Substitutions in a nanobody against a Nitrospirota ATPase

The target is an ATPase from a Nitrospirota bacterium, or possibly one domain of it: MFIRLIAPESLHLGFASAGVECIPVETAQDAWPVIAESIAQPDLAILLIATTIAEPWRAELEQVQASRAFPLILEIPDLAHEPPRGADILSSLMTRFGLKV

The starting binder is this nanobody, numbered sequentially along its chain: QVQLQESGGGLVQPGGSLRLSCAASGSISSNSVVGWYRQVPGKERELVATIVPPDFTTFADSARGRFTISRGNAKNTVYLQMNNLKPEDTAVYYCWSVEKGPGRRITWGQGTQVTVSS

Folding the sequences together gives this model.
């Protein structure tokens, strides 16, 4: 199983270094086909979506989450100051969900 | 490369029904995501419905309960059944598909006009 990030390319640094598959999407309006294709992937454990990309699709994402255990869908916020590295965010998520080995 | 062509649009009274068809020039894989968008001129596109393989469907709030989406048996057709149509459903309806894989290429149809008016 793998982890994917759908976000503007500017947010990819650190996530890609941590082994997260990063898909560039710059506008929320055009994001749904990419999100839906990601959800169709049988081996996807976690789908990370930038808040600015996810916002117009929350109702559709709720429908997905109501019908499936996987992927777990999490929003990545856009920080007002120097954001944490993507690896730091990923490590926090892994600890929170007990995924450390 | 797959090309998509919509049909079945037209003028219908409120409360009526239409069935939109989307024909592909080749086969649409059963593993491909397919769906419908609509657009009112001067506004952004709005998602209407999606089939997420293998069999999950999702709908915009405005469409839920009134619309259904399905694939045809020939693997080259997608349908949108629209019931209890309202004036706010008036738009150009576009079908779309996404190829699985690293490119994730999105193919769009040319659109079909639906007008709901008394």
């Amino acid at each position: 199983m793998f982890i994917r990030l759908i976000a503007p390319e500017s947010l990819h640094l650190g996530f890609a270094s941590a082994g997260v598959e990063c898909i560039p999407v710059e506008t929320a309006q055009d994001a749904w086909p990419v999100i839906a294709e990601s959800i169709a992937q049988p081996d996807l454990a976690i789908l990370l979506i930038a808040t600015t990309i996810a916002e117009p699709w929350r109702a559709e994402l709720e429908q997905v989450q109501a019908s499936r255990a996987f992927p777990l869908i999490l929003e990545i916020p856009d920080l007002a100051h120097e954001p944490p590295r993507g690896a730091d965010i990923l490590s926090s998520l892994m600890t929170r969900f007990g995924l450390k080995v | 490369q797959v090309q998509l062509q919509e049909s079945g649009g037209g003028l219908v009274q409120p409360g009526g029904s239409l069935r939109l068809s989307c024909a592909a020039s080749g086969s649409i894989s059963s593993n491909s995501v397919v769906g419908w968008y609509r657009q009112v001129p001067g506004k952004e596109r709005e998602l209407v419905a999606t089939i997420v393989p293998p069999d999950f469907t999702t709908f915009a709030d405005s469409a839920r309960g009134r619309f259904t989406i399905s694939r045809g048996n020939a693997k080259n057709t997608v349908y949108l059944q629209m019931n209890n149509l309202k004036p706010e459903d008036t738009a150009v309806y576009y079908c779309w598909s996404v190829e699985k894989g690293p490119g994730r290429r999105i193919t769009w149809g040319q659109g079909t006009q639906v007008t709901v008016s008394s």

All structures and binding outcomes here are computed predictions, and none comes from a laboratory measurement.

Will the target be bound less tightly after the binder substitutions P102R+R104I?

Prediction: No, about equally tightly, so the starting design remains the incumbent, the best so far. In the binder's CDR3 loop, Arg104 rests against target Glu37 but lies near the target's like-charged Arg4. Ile104 removes that charge, keeps Glu37 and reaches target Ile23 and Val34, while binder Tyr37 gains a hydrogen bond to the backbone of target Gln29. Neither residue at 102 makes a lasting contact. These contacts do not explain the lack of gain.

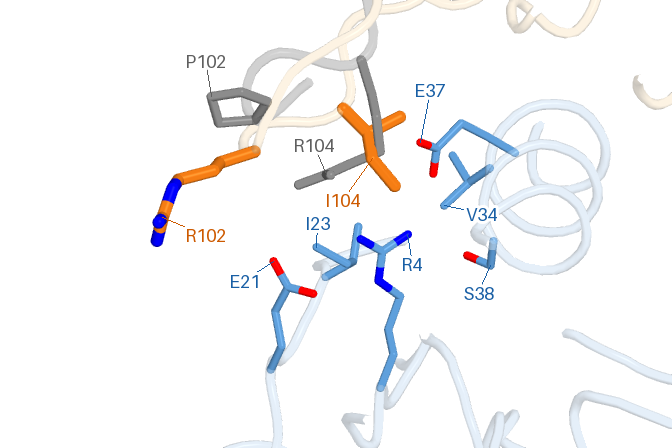
P102R+R104I near target Arg4, Ile23, Val34 and Glu37, with old side chains gray, new ones orange and target residues blue. In every panel, a dashed line is a polar contact in that particular model; the discussion ignores those that don't recur across predictions.

Hypothetically, would I106W make this binder worse at binding the target or better?

Prediction: Much worse. Ile106 in CDR3 sits against target Pro33, and with tryptophan there the binder cannot be placed reliably on the target. The large ring probably lacks room beside this helix.

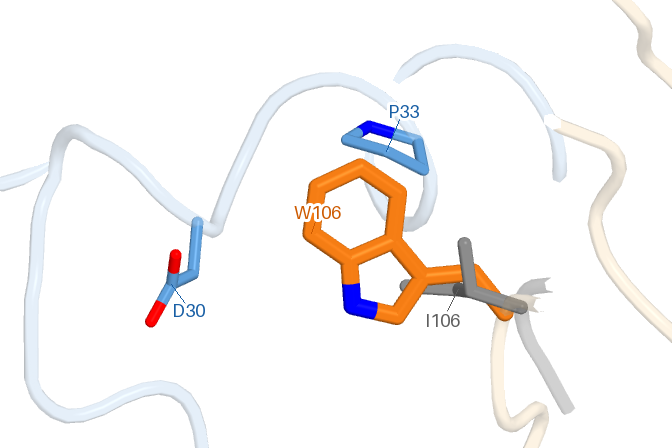
I106W beside target Asp30 and Pro33.

After F56R+V98A, how well does this binder bind?

Prediction: Probably far less well than before. In the incumbent, Phe56 in CDR2 covers target Gln63, Val64 and Ser67, and Val98 in CDR3 meets target Pro33 and Glu37. The variant has no dependable bound structure. Trading an aromatic ring for a charge and shortening the valine could each cost nonpolar contact, but their effects cannot be separated.

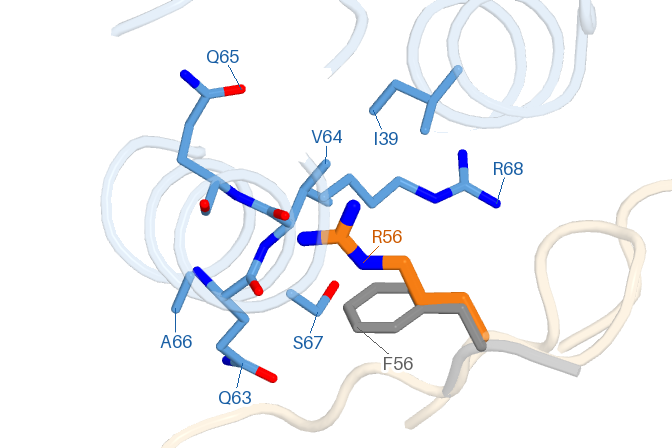
F56R laid onto the incumbent's pose, near target Gln63, Val64, Ser67 and Arg68.

Could you say whether the binder attaches to the target better after T50I+P53E?

Prediction: No, it attaches far less well. In CDR2, Thr50 hydrogen-bonds to target Trp32, and the backbone of Pro53 to target Arg68. Isoleucine lacks threonine's hydroxyl, and glutamate lacks the ring with which proline stiffens a loop. Either loss might be responsible, but the new complex is too uncertain to show which.

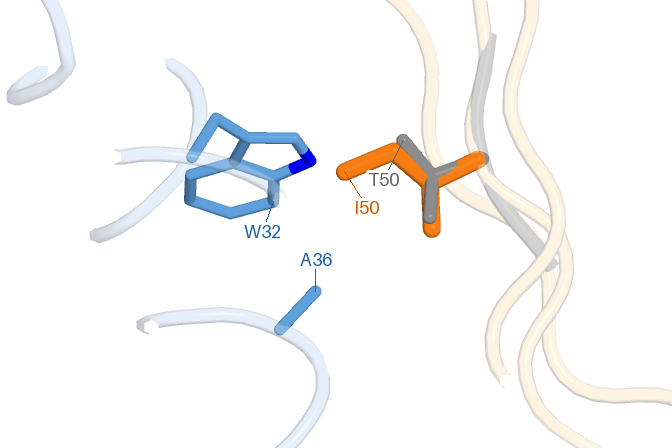
T50I overlaid on the incumbent's pose, with target Trp32 and Ala36.

Is the I106V variant predicted to be the better binder here?

Prediction: No, it is comparable. Valine leans on target Pro33 just as isoleucine does, suggesting that the extra carbon is dispensable. Binder Tyr37 adds a hydrogen bond to the backbone of target Gln29, and binder Arg104 a salt bridge to target Glu21, without evident benefit.

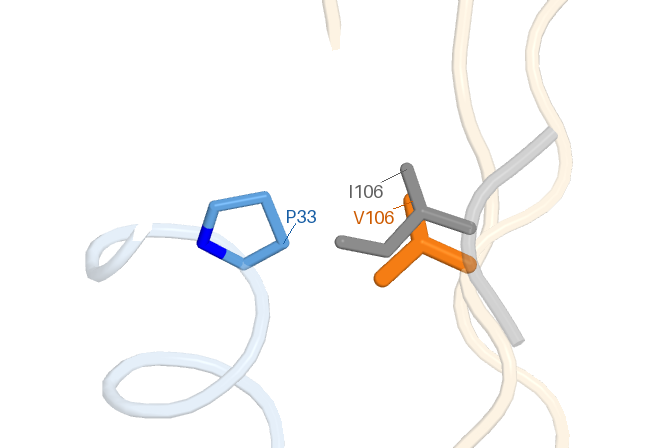
I106V next to target Pro33.

Will the target be bound less tightly after T57Q?

Prediction: No, about as tightly. Thr57 in CDR2 only grazes target Gln63, and the longer glutamine does the same. The position seems too peripheral for an exchange of polar side chains to matter.

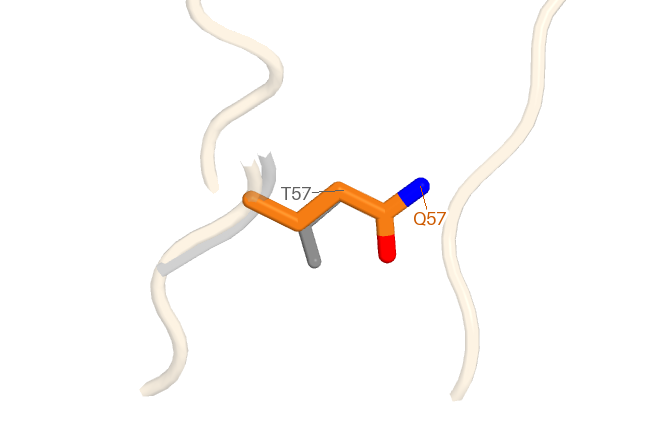
T57Q, with no target residue near enough to be drawn.

Would K100T+I106D make this binder worse or better?

Prediction: Neither, so the starting design is still the incumbent. Lys100 in CDR3 skims target Glu37 and Gln41, whereas Thr100 settles against Glu37 and Ala40, and the backbone of binder Gly101 gains a hydrogen bond to Glu37. Meanwhile Asp106 keeps little of isoleucine's contact with target Pro33, binder Val98 loses that proline, and binder Val33 loses target Glu37. Gains and losses may cancel.

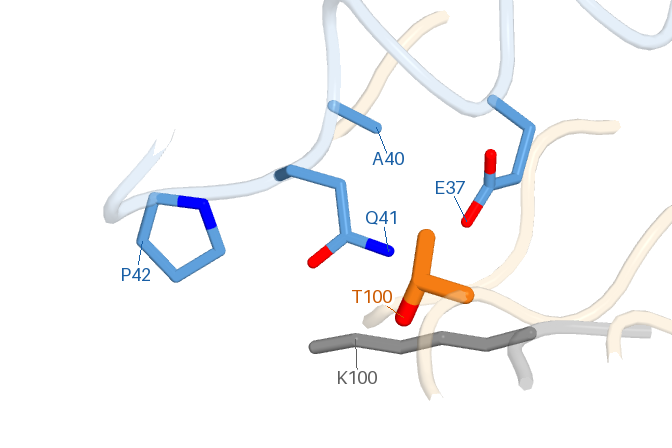
K100T among target Glu37, Ala40, Gln41 and Pro42.

After T58I, how well does this binder bind?

Prediction: Probably far better than before, and this design becomes the incumbent. Thr58 in CDR2 touches target Gln63, while Ile58 nestles among target Trp32, Glu60 and Val64. The tryptophan ring, the valine and the carbon stem of the glutamate offer a largely nonpolar surface, which likely suits isoleucine better than a smaller side chain bearing a hydroxyl. Nearby, binder Phe56 trades target Gln63 for Arg68, and binder Val33 loses target Glu37.

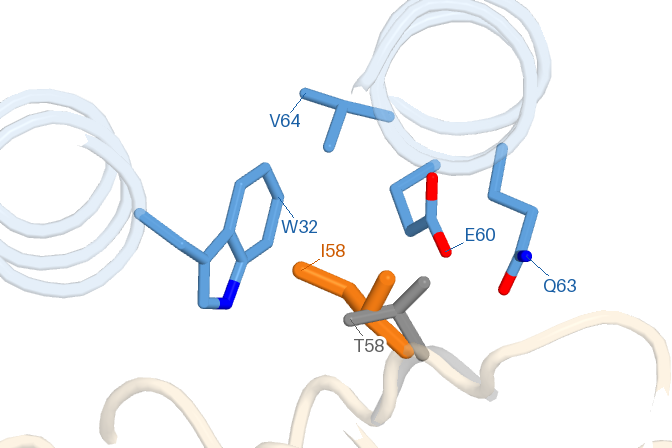
T58I with target Trp32, Glu60, Gln63 and Val64.

Could you say whether the binder attaches better after F56H?

Prediction: No, it attaches less well. Binder Phe56 lies across target Val64, Ser67 and Arg68. His56 hydrogen-bonds to Ser67 and Arg68 and still rests on the arginine, but leaves Val64. Binder Arg64 also loses target Gln63, although binder Val33 and Tyr37 pick up contacts. The new hydrogen bonds, which must compete with water, apparently do not repay the lost nonpolar cover.

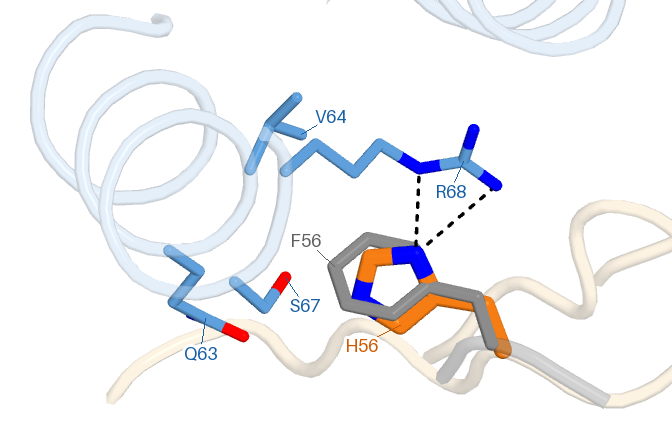
F56H facing target Gln63, Val64, Ser67 and Arg68.

Is the K100P variant predicted to be the better binder?

Prediction: No, it is on a par with the incumbent. Binder Lys100 brushes target Glu37, Ala40, Gln41 and Pro42, while proline makes firmer contact with Glu37 alone. The lysine's positive charge seems to contribute little, despite the acidic neighbor.

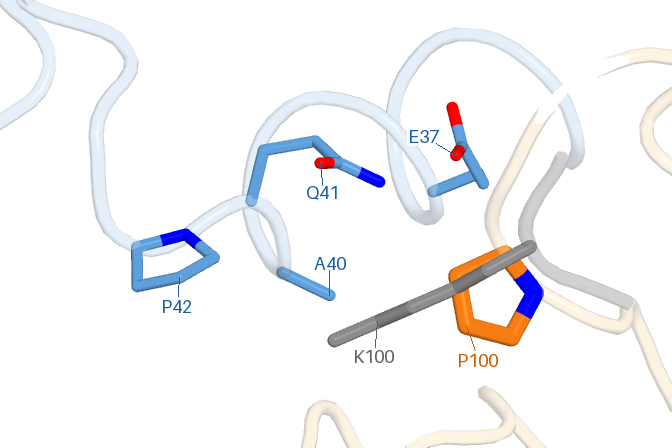
K100P near target Glu37, Ala40, Gln41 and Pro42.

Will the target be bound less tightly after P54D?

Prediction: No, about equally tightly, and the incumbent stays. Pro54 in CDR2 has no stable partner, whereas Asp54 forms a salt bridge with target Arg68. Binder Pro53 gains target Ala40 as binder Val52 loses target Ile39. The charge pair may earn little more than it costs to strip water from both partners.

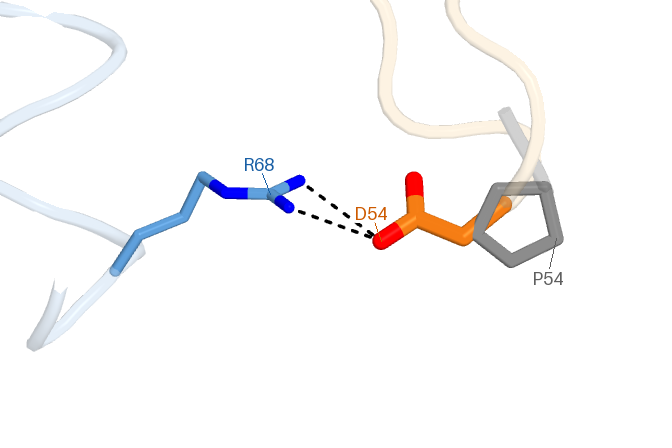
P54D opposite target Arg68.

Hypothetically, would T50M+V52I make binding worse or better?

Prediction: Far worse. The incumbent's Thr50 hydrogen-bonds to target Trp32, and its Val52 fits against target Ile39 and Ala40. The variant finds no convincing position on the target. Both side chains grow and the hydroxyl disappears, so crowding or the missing bond could be the cause, and neither substitution can be singled out.

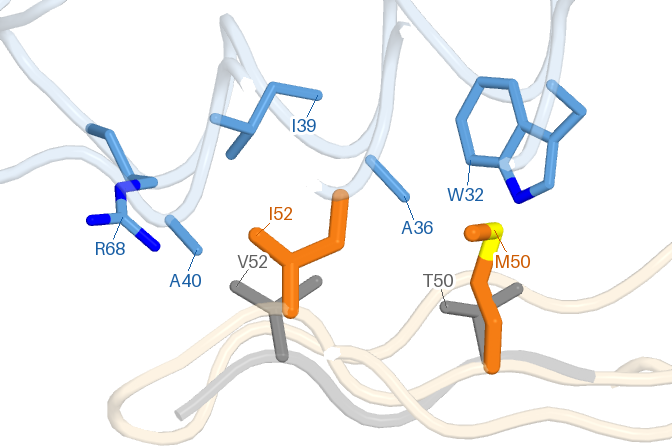
T50M+V52I laid onto the incumbent's pose, with target Trp32, Ala36, Ile39 and Ala40.

After I58N+G101N, how well does this binder bind?

Prediction: Probably much less well. Binder Asn58 touches target Glu60 and Gln63 but gives up isoleucine's contacts with Trp32 and Val64. In CDR3, Gly101 has a faint contact with target Glu37, and Asn101 has no consistent one. Binder Phe56 loses target Arg68, while binder Val33 and Tyr37 gain contacts. A polar amide at the nonpolar patch is the likelier culprit, though this design does not isolate it.

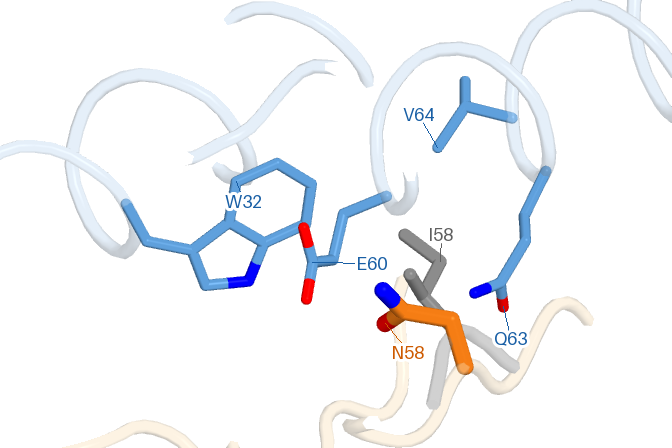
I58N beside target Trp32, Glu60, Gln63 and Val64.

Could you say whether the binder attaches better after P54D+K100L?

Prediction: Yes, it attaches better, and both substitutions join T58I in the incumbent. Binder Asp54 again pairs with target Arg68 where proline has no partner, with the same shifts at binder Val52 and Pro53. Leu100 replaces lysine's glancing contacts by pressing on target Glu37 and Ala40. Since P54D alone changes little, the gain appears to need the leucine, by itself or together with the aspartate. Leucine may cover this helix face more fully than the smaller threonine or proline.

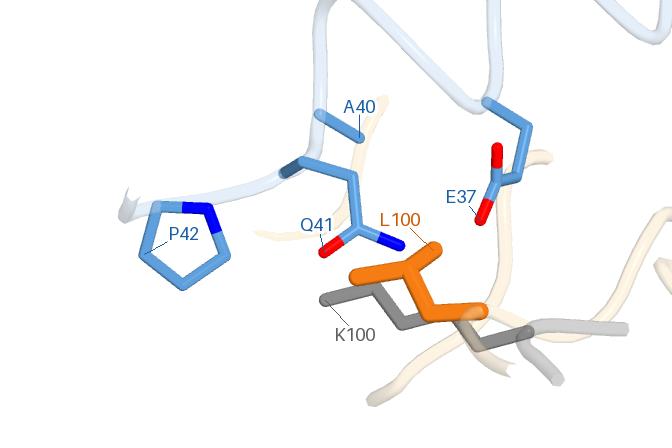
K100L with target Glu37, Ala40, Gln41 and Pro42.

Is the F59M+W96F variant predicted to be the better binder here?

Prediction: No, it is comparable and is not carried forward. Binder residue 59 hydrogen-bonds to target Gln63 through its backbone, which methionine supplies just as phenylalanine does. In CDR3, Trp96 meets target Trp32 and Pro33, while Phe96 retains only Pro33. The smaller aromatic ring appears sufficient.

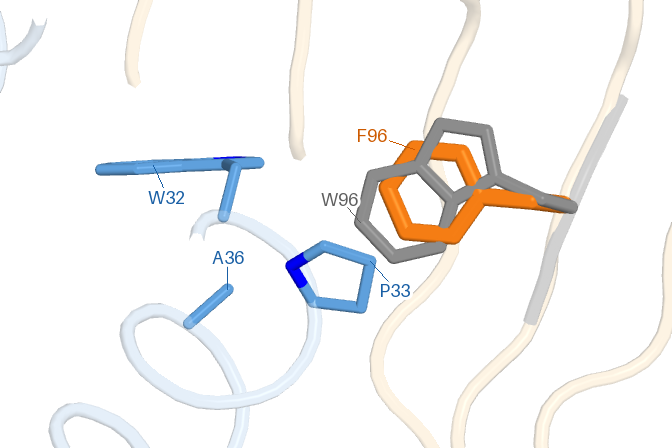
W96F near target Trp32, Pro33 and Ala36.

Will the target be bound less tightly after T50Y?

Prediction: Yes, far less tightly. Binder Thr50 hydrogen-bonds to target Trp32, and with tyrosine no trustworthy complex emerges. Tyrosine also has a hydroxyl, but at the far end of a bulky ring. This design isolates position 50 and, in keeping with the isoleucine and methionine variants, suggests a tight space suited to a small polar side chain.

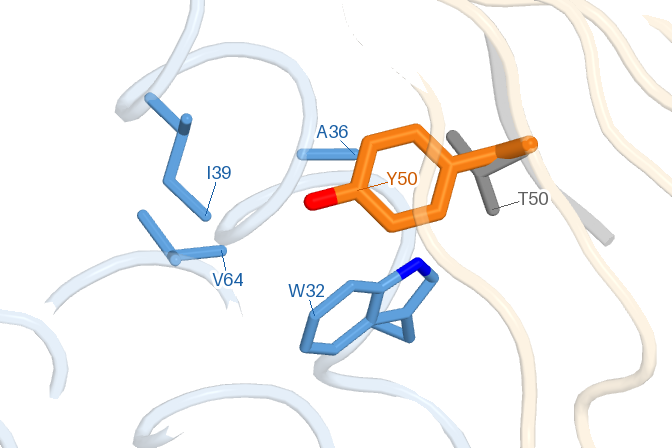
T50Y among target Trp32, Ala36, Ile39 and Val64.

Would I58R make this binder worse or better at binding the target?

Prediction: Much worse. Binder Ile58 fills the patch formed by target Trp32, Glu60 and Val64, whereas the arginine variant has no well-defined placement. Although arginine could in principle pair with Glu60, a long, charged side chain probably fits poorly on this mostly nonpolar surface.

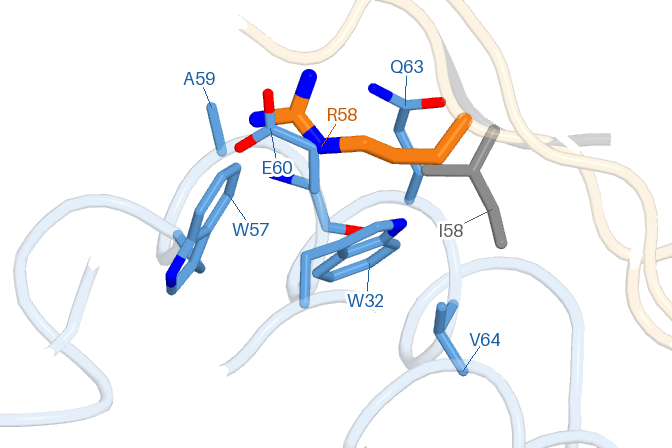
I58R overlaid on the incumbent's pose, with target Trp32, Trp57, Glu60 and Val64.

After V33P, how well does this binder bind?

Prediction: Probably about as well as before, so the incumbent stands. Val33 in CDR1 touches target Ala36, and proline adds Ala40. Binder Arg104 gains a salt bridge to target Glu37, and the backbone of binder Pro53 a hydrogen bond to target Arg68. However, binder Asp54 loses its bridge to that arginine and binder Val52 leaves Ala40, so the changes plausibly balance.

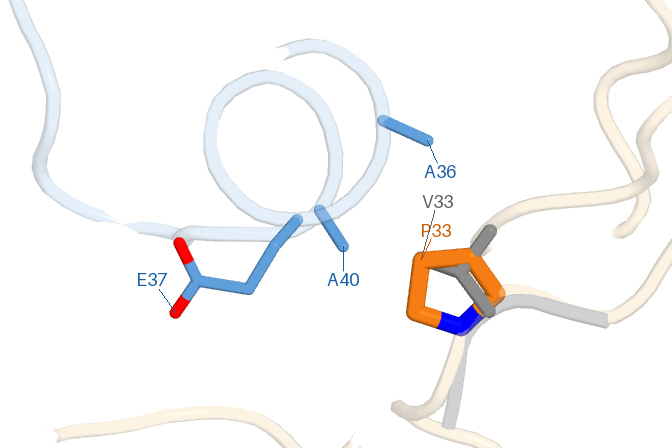
V33P next to target Ala36, Glu37 and Ala40.

The best design overall carries P54D+T58I+K100L, has a confidently modelled interface and is predicted to bind far better than the start: QVQLQESGGGLVQPGGSLRLSCAASGSISSNSVVGWYRQVPGKERELVATIVPDDFTIFADSARGRFTISRGNAKNTVYLQMNNLKPEDTAVYYCWSVELGPGRRITWGQGTQVTVSS

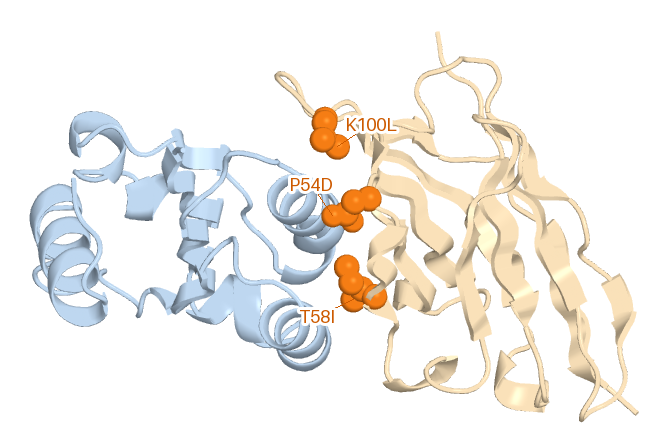
The whole final complex, with the target pale blue, the binder pale orange and the side chains changed by P54D+T58I+K100L as orange spheres.

What does this target want from a binder?

The predictions favor close, largely nonpolar contact with its helices, led by CDR2. The clearest preference is for isoleucine at binder position 58, against target Trp32, Glu60 and Val64. They also favor a small, hydrogen-bonding threonine at 50 facing target Trp32, and phenylalanine at 56 over target Val64, Ser67 and Arg68. In CDR3, leucine at 100 against target Glu37 and Ala40 is favored in company with aspartate at 54, whose salt bridge brings no clear gain alone. Binder Leu47, Val52, Trp96, Val98 and Ile106 supply further nonpolar contact.

The predictions argue against bulk at binder positions 50 and 106, polar or charged side chains at 58, and histidine or possibly arginine at 56. They tolerate the substitutions tried at 33, 57, 59, 96, 102 and 104. Extra hydrogen bonds and salt bridges repeatedly appear without improving predicted binding, so a snug nonpolar fit seems to count for more here.